Client: What is the target, and where is the site?

Consultant: It is an Agrobacterium gene transfer agent family protein, possibly a single domain. The site is mostly helical, mixing hydrophobic and polar side chains.

Client: The target sequence is: MTIKSQFDGAEREFKIDPKHVAMFEGVLGRSLFAVLKEFTAGQWRFNDLALVLSFSLYGPTADLRRIDDMARSASRLGMPYSGIFPYSPHPAVIKHLQDEGHGNYADLAAAILSEAIFRGATPNGEA

The starting 65-residue minibinder is: MKFILNLGGKRREVDQRELFKKLSPEQKRQVKRVVREYRGSFDSPEGRRAMARMVTIFILILLEQ

This is the structural model for those sequences.
């Protein structure tokens, strides 16, 4: 499922691929849920907002994918999944946030994060 | 409880109780599961309001499927 919203002059689709969640937590430096809590409490940071929008629109770079692959390989050898996960907000996202008032997009970021975190919150066999 | 949400730069006033009523029985179970699973992560008055906002946003996501 994707979140659709007007952004940068067009309707855009925002999603965080489930297989990229761990890598994106590495980019943010903390769990997606911790960031979601900050957004819903009104305690969000501009850079986190820009990262959520950028990553959900454009996904990881080739360099980030390589670093993630190395971290996963090291993890299979018993090392912690860790490292420096470089990722800069997309320039078009920065410009749009500056032009339109970045606070207007905090709830959109919360929606993107909520979808990514709660995607598997479907009815189960309990009943 | 009413919230003002900015989704995509457009302000929208919503009432969580009215939105919840529009959910299917399956979707209501999804919301209740999220509430049950995450309520322990919100343990202050400010946290309760943040949780209510989170739940309202999740209901909107479900309704737009």
């Amino acid at each position: 499922m994707t979140i659709k919203s007007q952004f940068d002059g067009a309707e855009r689709e925002f999603k965080i691929d489930p297989k990229h969640v761990a890598m994106f937590e590495g980019v943010l430096g903390r769990s997606l849920f911790a960031v979601l809590k900050e957004f819903t409490a009104g305690q969000w940071r501009f850079n986190d907002l820009a990262l959520v929008l950028s990553f959900s629109l454009y996904g990881p770079t080739a360099d980030l994918r390589r670093i993630d692959d190395m971290a996963r390989s090291a993890s299979r050898l018993g090392m912690p999944y860790s490292g420096i996960f470089p990722y800069s907000p997309h320039p078009a996202v920065i410009k749009h946030l500056q032009d339109e008032g970045h606070g207007n997009y905090a709830d959109l970021a919360a929606a993107i994060l909520s979808e990514a975190i709660f995607r598997g919150a479907t009815p189960n066999g309990e009943a | 409880m009413k919230f003002i949400l900015n989704l995509g730069g457009k302000r929208r006033e919503v009432d969580q109780r009215e939105l919840f009523k529009k959910l299917s029985p399956e979707q209501k179970r999804q919301v209740k599961r999220v509430v049950r699973e995450y309520r322990g992560s919100f343990d202050s008055p400010e946290g309760r309001r943040a949780m209510a906002r989170m739940v309202t946003i999740f209901i909107l996501i479900l309704l737009e499927q």

Consultant: That design has no reliable bound pose. All structures and binding effects here are computed, not measured.

Client: The first candidate puts tyrosine in place of Arg33 and glutamine in place of Glu37, in the binder's second helix.

Consultant: Predicted binding is greatly improved, making this the incumbent. A pose emerges with Tyr33 against target Ala121, while Gln37 has no lasting partner. Trading charges for neutral groups may ease packing.

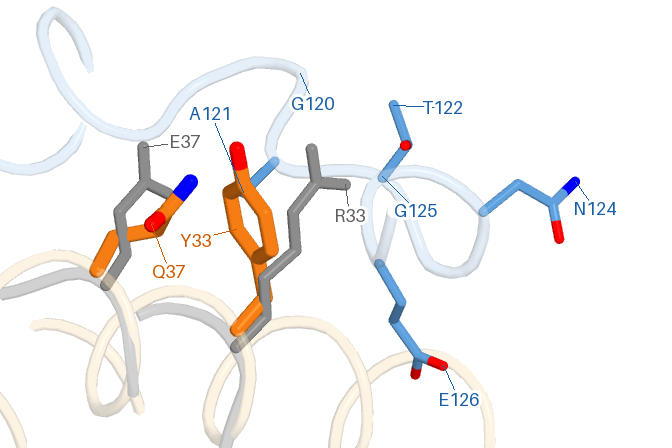
Tyr33 and Gln37 near target Ala121 and Glu126, with old side chains gray, new ones orange and target residues blue. Only one of the repeated predictions is pictured each time, with dashes for its possible hydrogen bonds; the text follows the consensus of the predictions, so the two can differ.

Client: What about lysine in place of Leu5, in the first strand, and asparagine in place of loop residue Gly8?

Consultant: Predicted binding is much weaker, with no dependable pose. Leu5 only grazed target Asp107, but Gly8's backbone hydrogen-bonded to target Ser5, perhaps relying on glycine's flexibility.

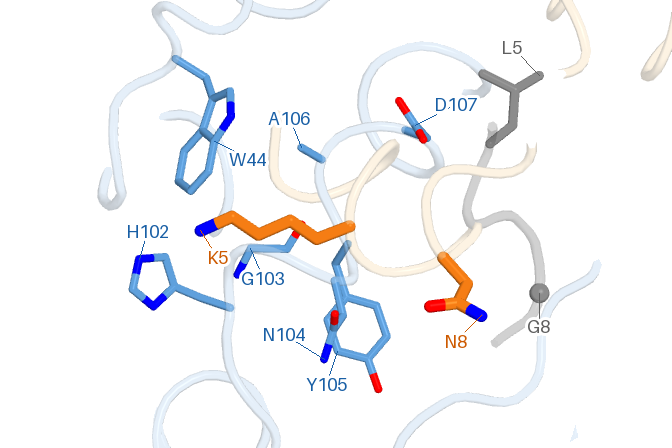
Lys5 and Asn8 overlaid on the incumbent's pose, near target Asn104 and Asp107.

Client: And methionine in place of Tyr38, with tyrosine in place of Phe58 in the third helix?

Consultant: This comes out far ahead in the prediction and becomes the incumbent. Tyr38 lay against target Phe33 and Phe118; flexible Met38 meets Phe33, Lys37 and Thr40. Tyr58 keeps target Phe118 and adds Ser114, which may suit its hydroxyl. Either substitution could be responsible.

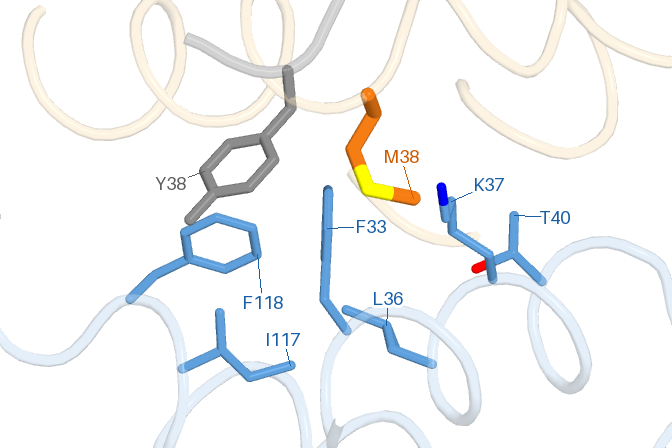
Met38 beside target Phe33, Lys37 and Thr40.

Client: Staying in that helix, phenylalanine in place of Met54 and asparagine in place of Ile61?

Consultant: The pair is predicted to diminish binding sharply. Phe54 retains target Leu36 and Thr40 and adds Ser114. Small, polar Asn61 keeps target Ile3 but loses Ala111 and Glu115, a possible cost.

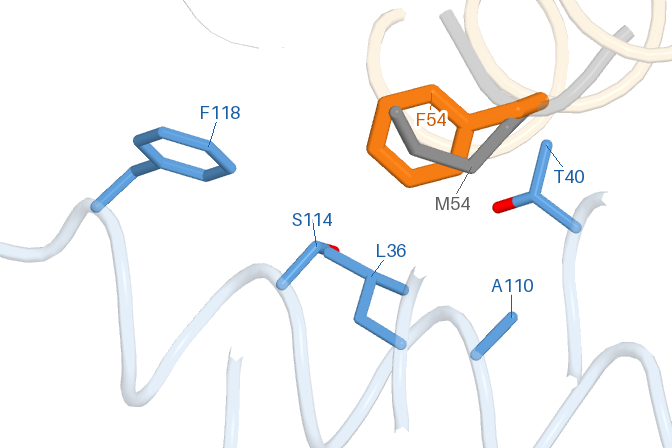
Phe54 near target Leu36, Thr40 and Ser114.

Client: Isoleucine in place of Leu7, leucine in place of Arg36 and methionine in place of Arg53?

Consultant: Predicted binding is heavily reduced, and the pose becomes uncertain. Leu7 rested on target Asp107, and Arg36 just brushed target Pro123 and Glu126. Arg53 made a salt bridge to Asp107, which neutral methionine cannot replace.

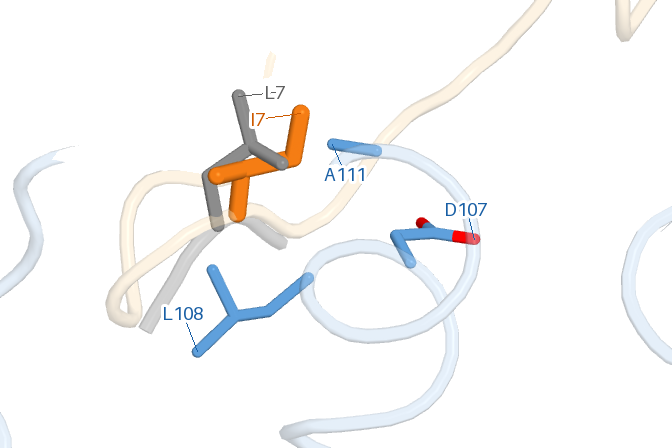
Ile7 near target Asp107, Leu108 and Ala111.

Client: Suppose leucine in place of Met51 joins phenylalanine in place of Met54 and asparagine in place of Ile61?

Consultant: Predicted binding is essentially unchanged, so the incumbent stays. Phe54 and Asn61 make the same contacts as before. Adding Leu51 offsets that pair's loss, yet like methionine it hardly reaches target Thr40, so its contacts don't explain why.

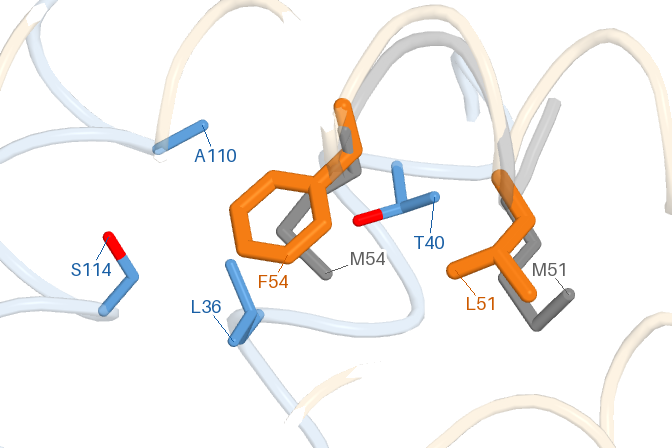
Phe54 and Leu51 near target Leu36, Thr40 and Ser114.

Client: Phenylalanine in place of Met54, with leucine in place of Ile57?

Consultant: The prediction is about level, and neither is kept. Phe54 again gains target Ser114, while Leu57 holds target Asp107 but gives up Ala111. Gains and losses may cancel.

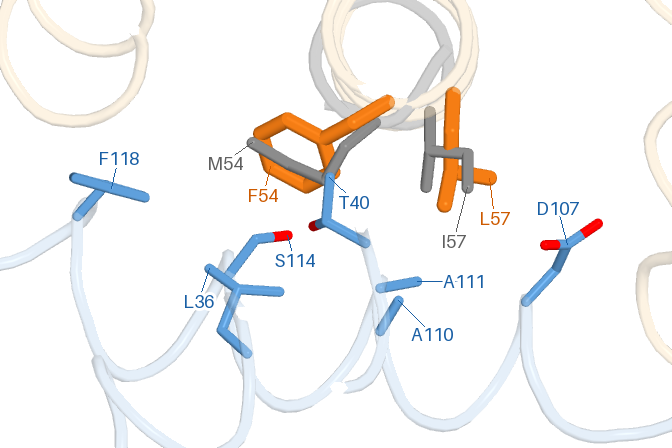
Phe54 and Leu57 near target Thr40, Asp107 and Ala111.

Client: Isoleucine in place of Leu5, phenylalanine in place of Val34 and aspartate in place of Arg36?

Consultant: Predicted binding holds roughly steady, leaving the incumbent in place. Ile5 still skims target Asp107, and Phe34 meets target Phe118 as valine did. Asp36 loses arginine's faint contacts, suggesting that positive charge is dispensable there.

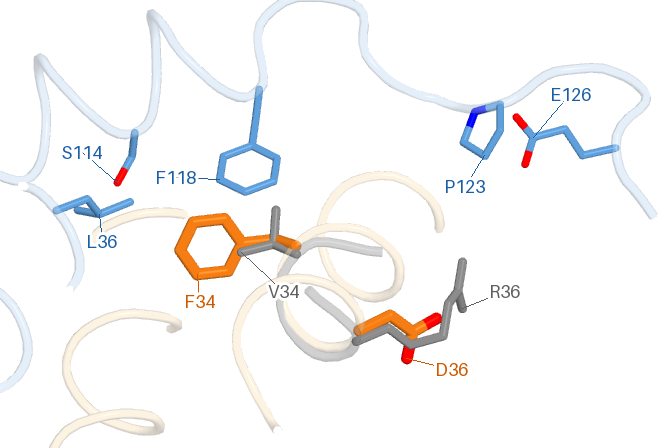
Phe34 and Asp36 near target Phe118, Pro123 and Glu126.

Client: Leucine in place of Met51 and asparagine in place of Ile61, by themselves?

Consultant: They come out far behind in the prediction. Leu51 remains marginal at target Thr40, and Asn61 again loses target Ala111 and Glu115. Asn61 seems tolerated only with both Leu51 and Phe54.

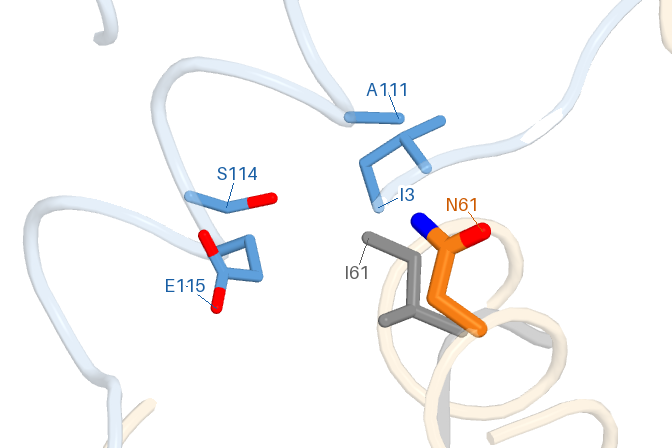
Asn61 near target Ile3, Ala111 and Glu115.

Client: Alanine in place of Gln37, histidine in place of loop residue Phe42 and proline in place of Arg53?

Consultant: Predicted binding is far weaker, with no trustworthy pose. In the incumbent, Gln37 leans on target Phe118, and Phe42 covers target Lys37, Thr40 and Ala41. Alanine is shorter and histidine more polar, while proline removes the salt bridge and may distort the helix.

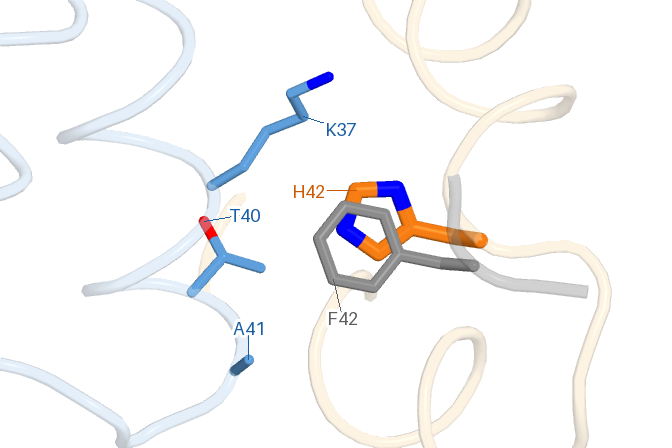
His42 overlaid on the incumbent's pose, near target Lys37, Thr40 and Ala41.

Client: Arginine in place of Tyr33 and aspartate in place of Gln37?

Consultant: These are predicted to diminish binding severely, leaving no clear pose. Both original residues touch target Phe118, with Tyr33 also reaching Ala121 and Pro123. As in the starting design, charges probably suit this nonpolar patch poorly.

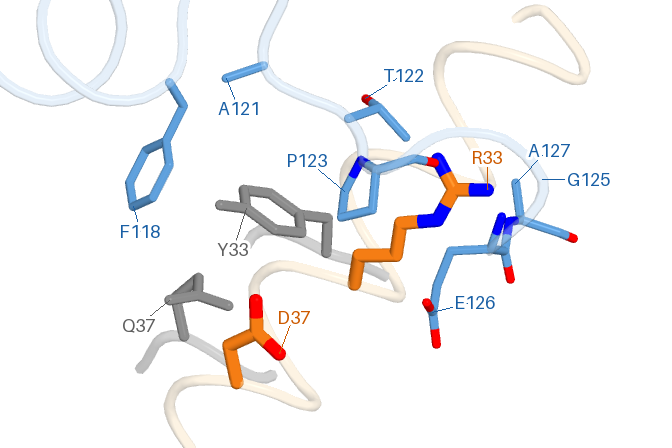
Arg33 and Asp37 overlaid on the incumbent's pose, near target Phe118, Ala121 and Pro123.

Client: Histidine in place of Leu7 and tryptophan in place of Val34?

Consultant: Predicted binding is much reduced, and no pose is convincing. Histidine may disturb Leu7's fit against target Asp107. Alternatively, tryptophan may be too bulky beside target Phe118, although phenylalanine fitted.

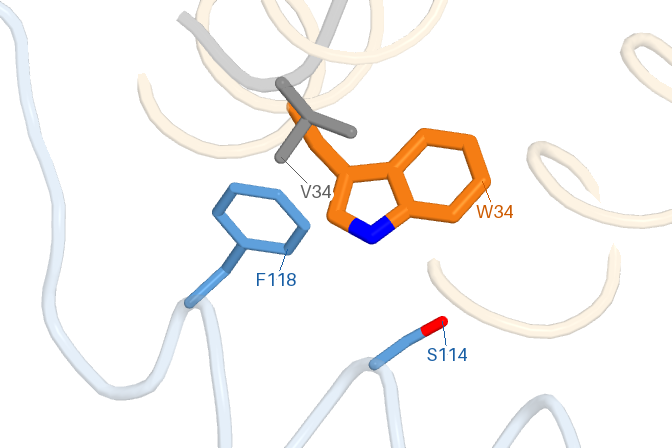
Trp34 near target Ser114 and Phe118.

Client: Leucine in place of Arg36 and glutamine in place of Arg53?

Consultant: This falls far behind in the prediction, again without a settled pose. Arg36's slight contacts seemed expendable earlier, so the likelier cause is losing Arg53's salt bridge to target Asp107.

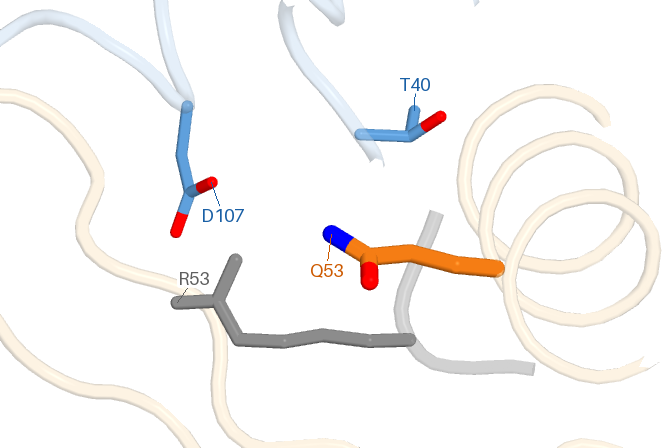
Gln53 near target Thr40 and Asp107.

Client: Leucine in place of Met51, phenylalanine in place of Met54 and leucine in place of Ile57?

Consultant: Predicted binding is stronger, and this becomes the incumbent. Phe54 adds target Ser114, Leu57 keeps Asp107 but drops Ala111, and binder Gln30 gains a hydrogen bond to target Phe118's backbone. Only Leu51 distinguishes this from the level Phe54/Leu57 candidate. Since it scarcely touches target Thr40, it may act through the binder's own packing.

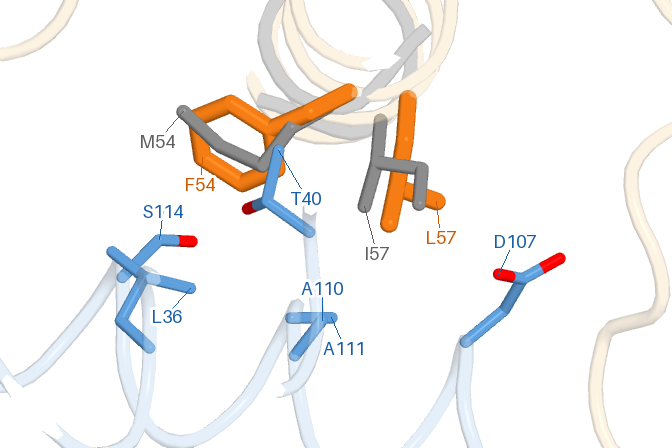
Phe54 and Leu57 near target Leu36, Asp107 and Ser114.

Client: Methionine in place of Gln37 and methionine in place of Phe54?

Consultant: Predicted binding is reduced. Met37 still meets target Phe118, but Met54 keeps only Thr40, losing Leu36 and Ser114. The broader ring plausibly fills that space better.

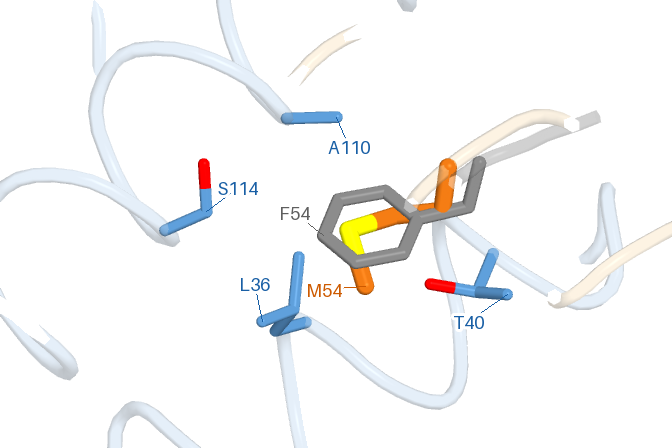
Met54 near target Leu36, Thr40 and Ser114.

Client: Threonine in place of Arg11, aspartate in place of Ser41 and phenylalanine in place of Arg53?

Consultant: Predicted binding is much weaker. Thr11, in the second strand, loses a faint touch on target Asn104. Asp41 turns a hydrogen bond with target Lys37 into a salt bridge, but Phe53 merely rests against target Asp107. The new charge pair apparently cannot compensate.

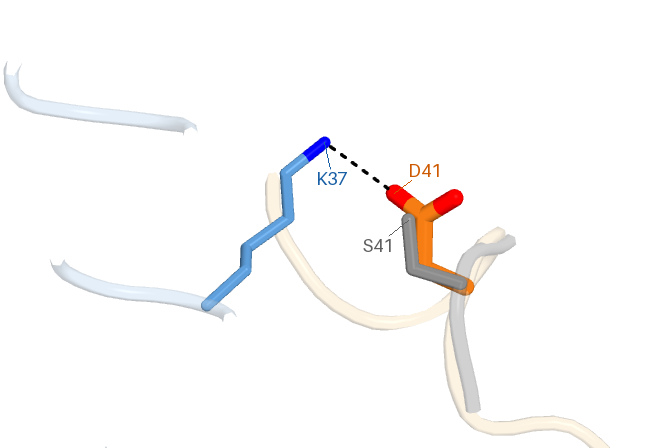
Asp41 beside target Lys37.

Client: Which design is best overall?

Consultant: The one combining Tyr33, Gln37, Met38, Leu51, Phe54, Leu57 and Tyr58. Its modelled interface is confident, and predicted binding is far stronger than at the start.

Its sequence is: MKFILNLGGKRREVDQRELFKKLSPEQKRQVKYVVRQMRGSFDSPEGRRALARFVTLYILILLEQ

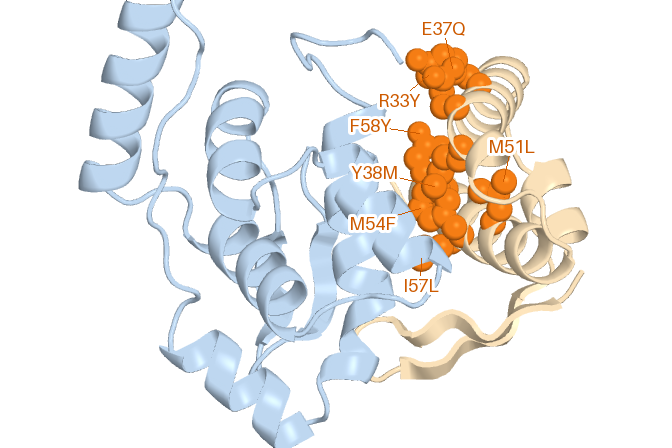
The final complex, with the target pale blue, the binder pale orange and side chains differing from the start as orange spheres.

Client: What does this target want from a binder?

Consultant: The predictions favor uncharged packing around target Phe118, supplied by binder Tyr33, Val34, Gln37, Met38 and Tyr58. The target helix spanning Phe33 to Ala41 suits hydrophobic Met38, Phe42 and Phe54, with Ser41 hydrogen-bonding to its Lys37. Binder Leu51 helps alongside Phe54, and hydrophobic Ile61 covers target Ala111. Target Asp107 appears to want arginine at binder position 53, flanked by Leu7 and Leu57, while binder Asn6 and Gly8 hydrogen-bond to target Asn104.

The predictions argue against replacing Arg53, charging binder positions 33 and 37 together, and generally against asparagine at 61. Changes at Leu7, Gly8 and Phe42 also look risky. Every candidate carries several substitutions, so most of these individual roles remain inferences.